User: How can a small helical binder grip a site that mixes acidic side chains, polar loops and aromatic rings? The target is a WapI family immunity protein from Leptospira levettii.

Target sequence: MIEFHSEQTNQSFLLKALGYQFPNGNESDFDDNWLNFEIEFRQDDQVSKKIDPLLLTWECIELSNWVLDFFSLPVGEKIMNLENTLCFTKREFGLDITETNIRIQIHKSLISFPIDTEEAVLDFQITESECLKISEAFGQILHSFPIVSKG

Starting minibinder: MKEKIIELVSKIKNEEDAEKFIKSLSDEELIEAVKEILKDGGITKEQARYLFVIAQKYPDYEVRRKLIRPLGGYLFKKR

Backbone model:
Amino acid sequence: MIEFHSEQTNQSFLLKALGYQFPNGNESDFDDNWLNFEIEFRQDDQVSKKIDPLLLTWECIELSNWVLDFFSLPVGEKIMNLENTLCFTKREFGLDITETNIRIQIHKSLISFPIDTEEAVLDFQITESECLKISEAFGQILHSFPIVSKG
Amino acid sequence: MKEKIIELVSKIKNEEDAEKFIKSLSDEELIEAVKEILKDGGITKEQARYLFVIAQKYPDYEVRRKLIRPLGGYLFKKR
Repeated sequence: MIEFHSEQTNQSFLLKALGYQFPNGNESDFDDNWLNFEIEFRQDDQVSKKIDPLLLTWECIELSNWVLDFFSLPVGEKIMNLENTLCFTKREFGLDITETNIRIQIHKSLISFPIDTEEAVLDFQITESECLKISEAFGQILHSFPIVSKG
Repeated sequence: MKEKIIELVSKIKNEEDAEKFIKSLSDEELIEAVKEILKDGGITKEQARYLFVIAQKYPDYEVRRKLIRPLGGYLFKKR
């Protein structure tokens, strides 16, 4: 499970892979790789929880690699899922150089309560150790749900 | 008409052309048009890529998904 927590702001963002959207594997080399995720976040005393076929199997690898290198990325560097509903952005260093800011933008289609804007925005300060944990969590999804190829 | 749609798609040379094509159709017409052009093979992978990039920016999420998935299936087939 991918986890972001901030006790200072009482915010969290969680991703949990549930399984293939099409478990019988009869769609295509593309569509058989969609994974259902449980997407949960807490902000402003509200909790959102929703299931969506958020990521392809290989997108989990891309996110794993991106977050592993996070501290070396230029400020402003972004990664987003294929359907453009979830975006991670590297922001400036936080209170000290051992932490840096990651911004998570969550499209309203992934949010279980009404919002006035097109997306929710969460900011977390994370360390290199936390980046390693998050990278490993993305990578471990492939152990349960490997890339599907019919070729 | 299907033949008119195929002709319009053949003129797509960049993202701006793809955006104009996409904006010229209603949501329902666009979803059907994408299915038809991918079925008949009257579209190049380059043209499909331009459509894919614009589709990723489509405002309505349910329509966006219905465009991205068939285009993605075409683009990533035997990749």

Advisor: Polar groups that give up water need new partners, while nonpolar surfaces need a close fit. Here the target offers acids such as D31, D52 and E83, alongside hydrophobic F30, W34 and L82. The binder faces them with its fourth and fifth helices. All structures and outcomes here are computed predictions, and none is confirmed by experiment.

User: What does R69V do to the binder?

Advisor: The modelled interface deteriorates sharply. In the parent, the best design so far, R69 on the fifth helix forms a salt bridge with target E83, hydrogen-bonds to Q21 and rests against W34. With valine, no reliable binding arrangement emerges, probably because it lacks both the reach and the charge.

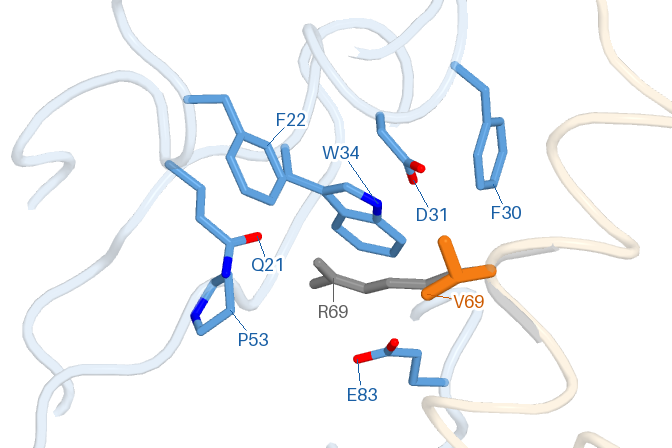
R69V overlaid on the parent's pose near target Q21, W34 and E83, with the old side chain gray, the new one orange and target residues blue. Dashes in these pictures mark polar contacts in a single prediction; some don't hold up in repeat predictions, and the text doesn't count them.

User: And G72V, further along that helix?

Advisor: The modelled interaction gets weaker. Glycine only grazes target F30, whereas valine packs against F30 and L82. The added contact does not explain the loss, though a branched side chain may fit awkwardly here. The parent keeps glycine.

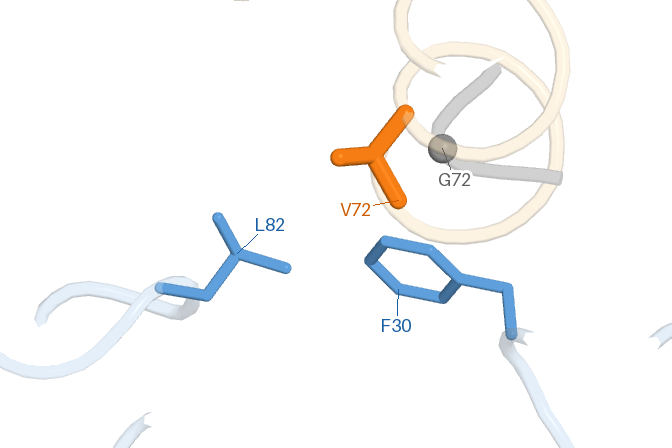
G72V beside target F30 and L82.

User: What happens with R64A?

Advisor: It makes the modelled interaction much weaker. R64, also on the fifth helix, hydrogen-bonds to the backbone of target E83 and N84. Alanine makes no lasting contact, and binder Y61 also loses its hydrogen bond to target D52. The arginine seems to hold its neighbours in position against the target.

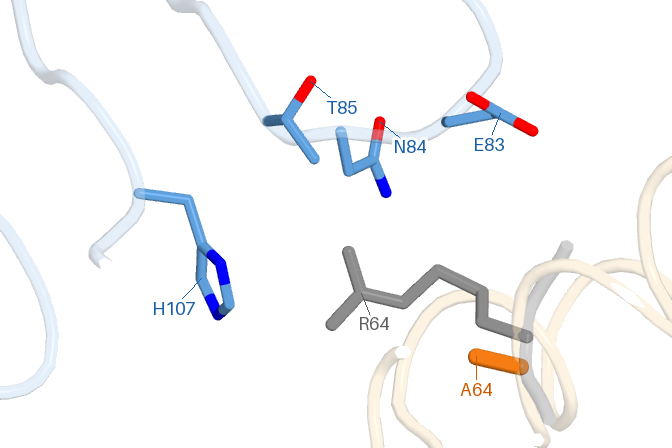
R64A with target E83, N84, T85 and H107.

User: How about R65M next door?

Advisor: Here the modelled interface deteriorates severely. R65 forms salt bridges with target D52 and E83 and lies against P53 and E83. Methionine is long and flexible but cannot pair with either acid, which may be why the complex has no dependable predicted arrangement.

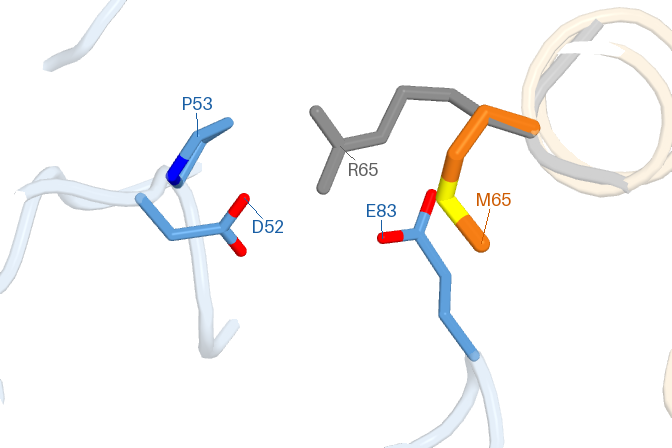
R65M overlaid on the parent's pose near target D52, P53 and E83.

User: What about R64L/F76V together?

Advisor: The modelled interaction gets far weaker, and the binder's placement becomes uncertain. Leucine cannot make arginine's hydrogen bonds to the target backbone, and valine offers less surface than F76, which sits late in the fifth helix against target F30. Their shares of the loss cannot be separated.

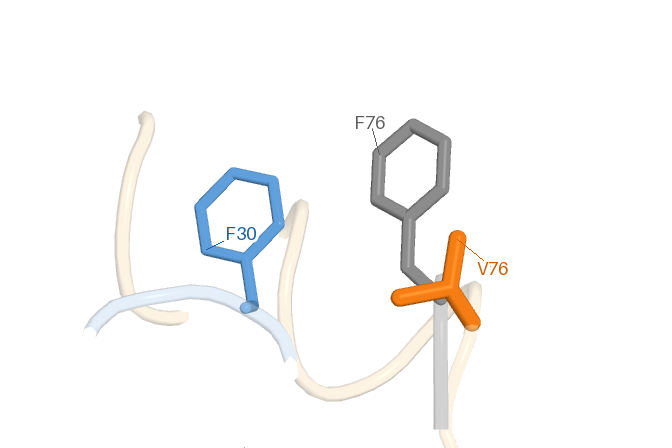
F76V overlaid on the parent's pose beside target F30.

User: How does F52Y fare on the fourth helix?

Advisor: The modelled interface deteriorates. Both rings pack against target L82, so the contacts offer no clear cause. Perhaps the added hydroxyl is poorly accommodated beside a nonpolar partner.

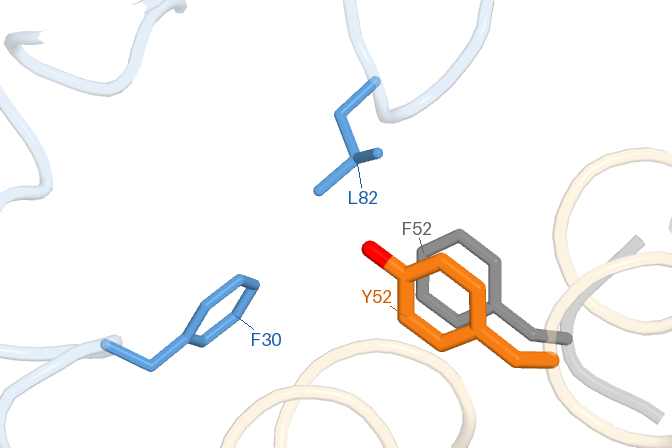
F52Y near target F30 and L82.

User: And Q56R on the same helix?

Advisor: The modelled interaction is essentially unchanged. Q56 hydrogen-bonds to the backbone of target L82 and has a backbone hydrogen bond with N84. Arginine keeps the L82 bond and packs there, while trading the N84 bond for one to the N81 backbone. The exchange seems even, and glutamine stays.

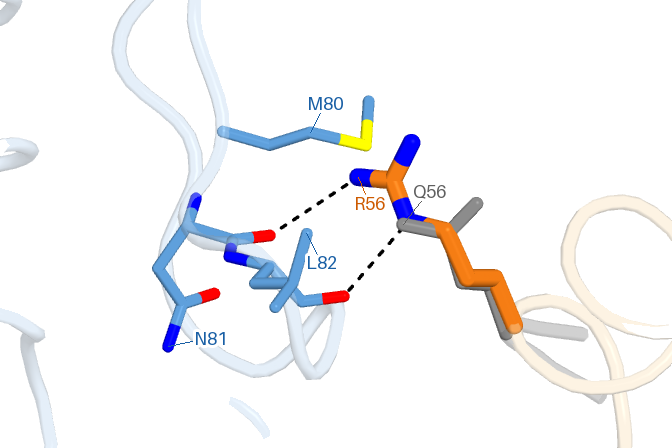
Q56R with target M80, N81 and L82.

User: What does reversing a charge with R64E do?

Advisor: The modelled interface deteriorates greatly, with no trustworthy placement for the binder. Glutamate cannot donate arginine's hydrogen bonds to the backbone of target E83 and N84, and its charge may also be repelled by E83.

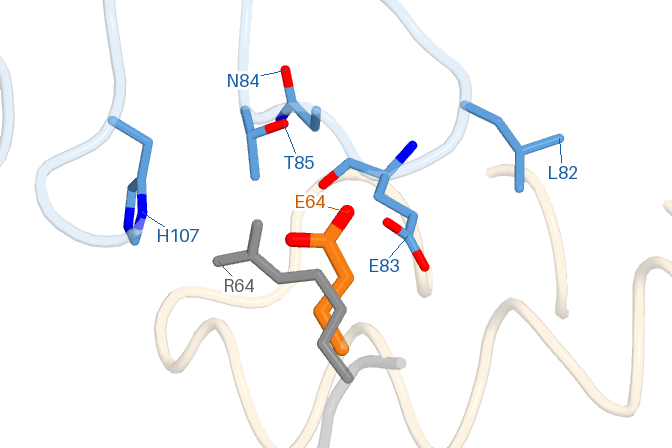
R64E near target L82, E83, N84 and T85.

User: What about R65H?

Advisor: The modelled interaction gets weaker. Histidine touches and hydrogen-bonds to target E83, but both salt bridges and the P53 contact go, as does binder Y61's bond to target D52. Retaining a polar contact may explain why it suffers less than methionine, yet it is probably too short and too rarely charged to replace arginine.

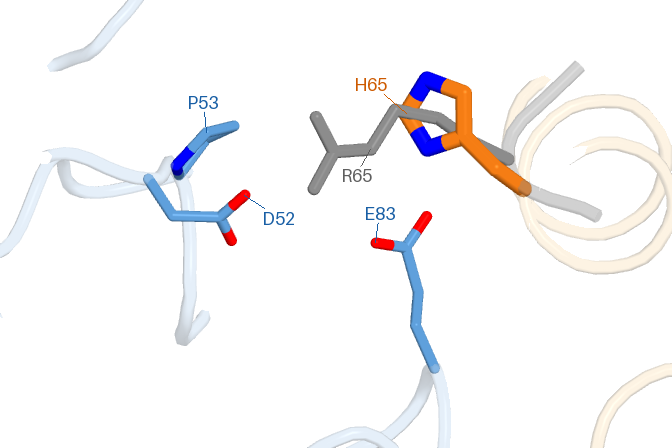
R65H with target D52, P53 and E83.

User: What comes of G73E on the fifth helix?

Advisor: The modelled interface improves. Glycine hardly reaches target F30, while glutamate packs against it and hydrogen-bonds to S28. These contacts, perhaps with a steadier helix, appear to outweigh the like charge of nearby target D31. Elsewhere, binder Y61 gains a hydrogen bond to E83, and F76 shifts from F30 to L82. This design becomes the parent.

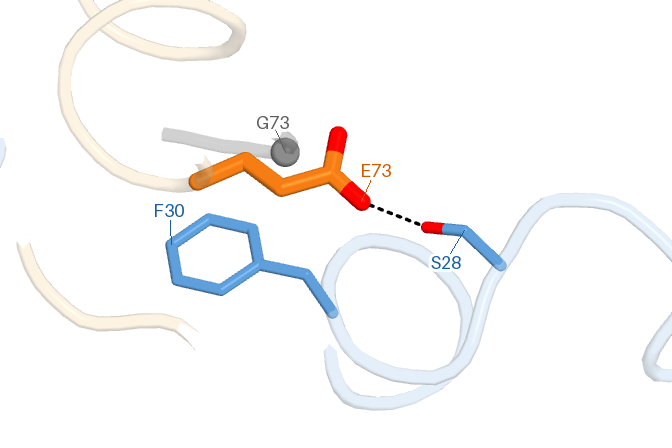
G73E beside target S28 and F30.

User: And F52L/Y61F on that parent?

Advisor: Together they make the modelled interaction stronger. L52 packs on target L82 as phenylalanine does. At the start of the fifth helix, F61 gives up tyrosine's hydrogen bonds to target D52 and E83, but keeps T85 and S109 and packs against E83. Binder F76 also returns to F30. The hydroxyl therefore looks dispensable, although neither mutation can be credited alone. Both carry forward.

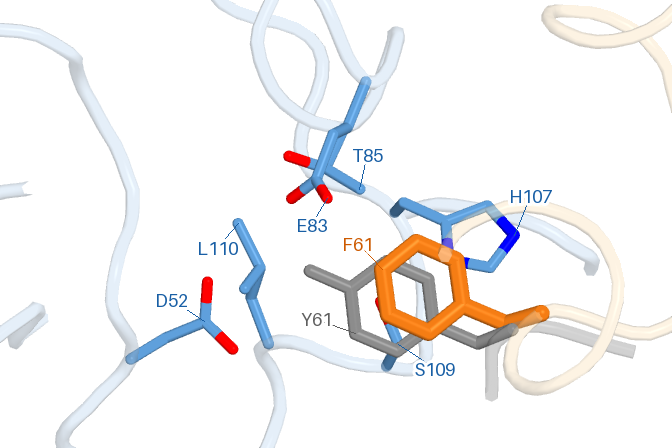
Y61F among target D52, E83, T85, H107 and S109.

User: What does F76W do?

Advisor: The modelled interface improves. In this parent, F76 lies against target F30 and W58, and tryptophan keeps both partners. Its larger ring plausibly covers this aromatic patch more fully. W76 joins the parent.

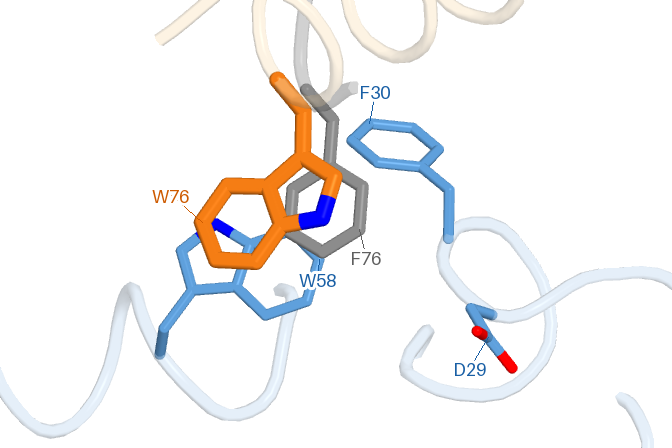
F76W with target D29, F30 and W58.

User: How does F61D/W76I turn out?

Advisor: The modelled interaction gets much weaker. The parent's F61 packs against target E83, T85, H107 and S109, whereas aspartate only brushes the last two. I76 still reaches F30 and W58. Binder L52 loses L82, Q56 loses its bond with N84, and R64 loses its bond to the E83 backbone. An acid near E83 could be disruptive, but the smaller side chain at 76 may contribute too.

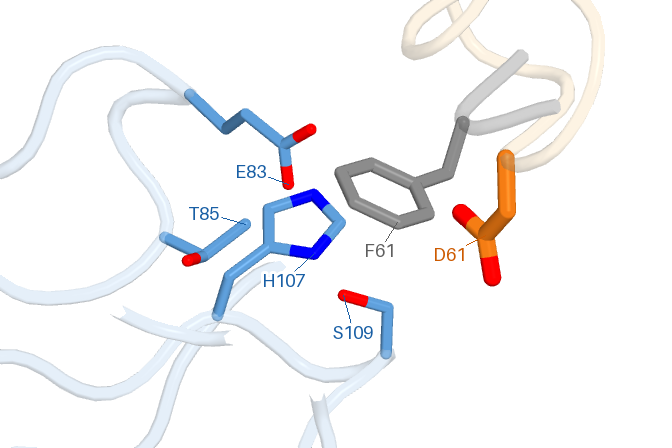
F61D near target E83, T85, H107 and S109.

User: And R64Q/P70R?

Advisor: With this pair the modelled interface deteriorates. P70, on the fifth helix, has no persistent target contact, and arginine there adds a salt bridge with target D31. Q64, however, scarcely meets E83 and makes neither backbone bond. Binder L52, Q56 and F61 lose contacts with L82, N84 and E83, respectively. The new bridge apparently cannot offset the looser hold on that loop.

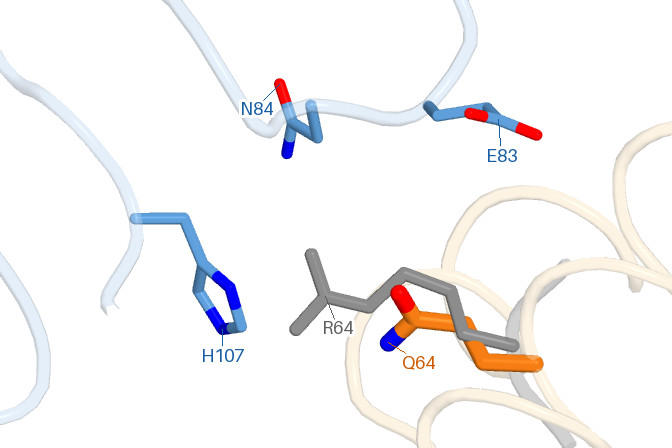
R64Q with target E83, N84 and H107.

User: What about R64Q/I68A?

Advisor: The modelled interaction becomes far weaker. Q64 bonds to the backbone of target E83 but not N84. A helical turn away, I68 packs against L82 and E83, while alanine reaches only L82. Binder Q56 gains contacts with M80 and N81, but F61 loses E83 and S109, and R65 loses its D52 salt bridge. This suggests that bulk at 68 helps seat the helix, though I68A is not tested alone.

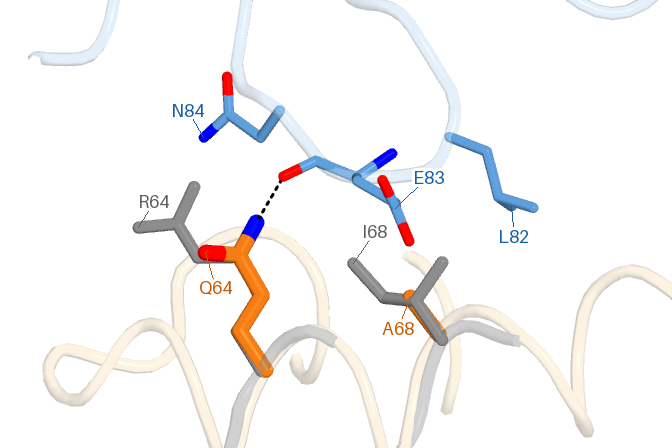
R64Q/I68A near target L82, E83 and N84, with the old binder overlaid on the new pose.

User: What does F61I do?

Advisor: The modelled interface holds about level. Of phenylalanine's partners, target E83, T85, H107 and S109, isoleucine keeps only S109. The contacts do not explain this tolerance, but a ring seems unnecessary here. The parent retains F61.

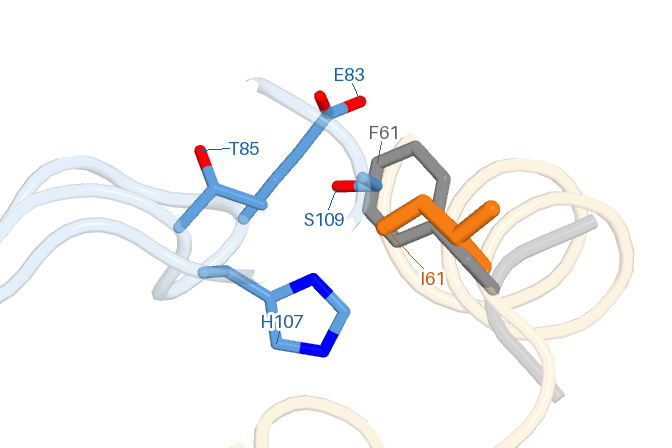
F61I near target E83, T85, H107 and S109.

User: Which design is best overall?

Advisor: The one carrying F52L/Y61F/G73E/F76W. Its modelled interface is confidently predicted and greatly improved over the start.

Final sequence: MKEKIIELVSKIKNEEDAEKFIKSLSDEELIEAVKEILKDGGITKEQARYLLVIAQKYPDFEVRRKLIRPLGEYLWKKR

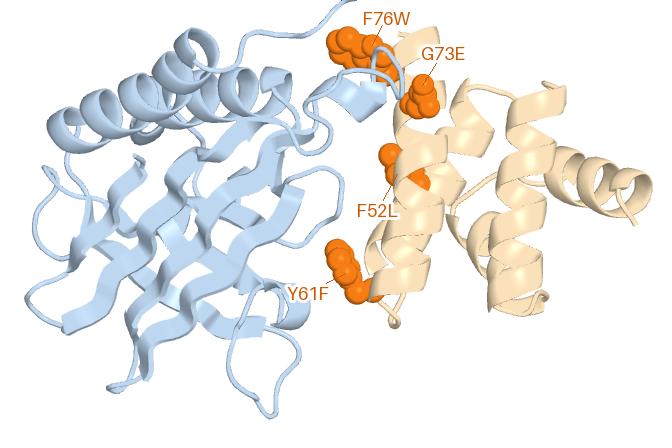
The whole final complex, with the target pale blue, the binder pale orange and side chains that differ from the start as orange spheres.

User: So what does this target want from a binder?

Advisor: The predictions favor three arginines on the fifth helix, clustered around target E83. R64 bonds to the loop backbone, R65 bridges D52 and E83, and R69 links E83 with Q21 and W34. Every design that replaces one has a weaker modelled interaction.

Around them, the predictions favor nonpolar packing: L52 and I68 against target L82, phenylalanine or isoleucine at binder position 61, and tryptophan at 76 against target F30 and W58. Glutamate at 73 suits target S28 and F30, while either glutamine or arginine at 56 can bond to the L82 backbone.

They disfavor tyrosine at 52, valine at 72 and an acid at 64. Aspartate at 61 and alanine at 68 also look risky, though each appears only alongside another mutation.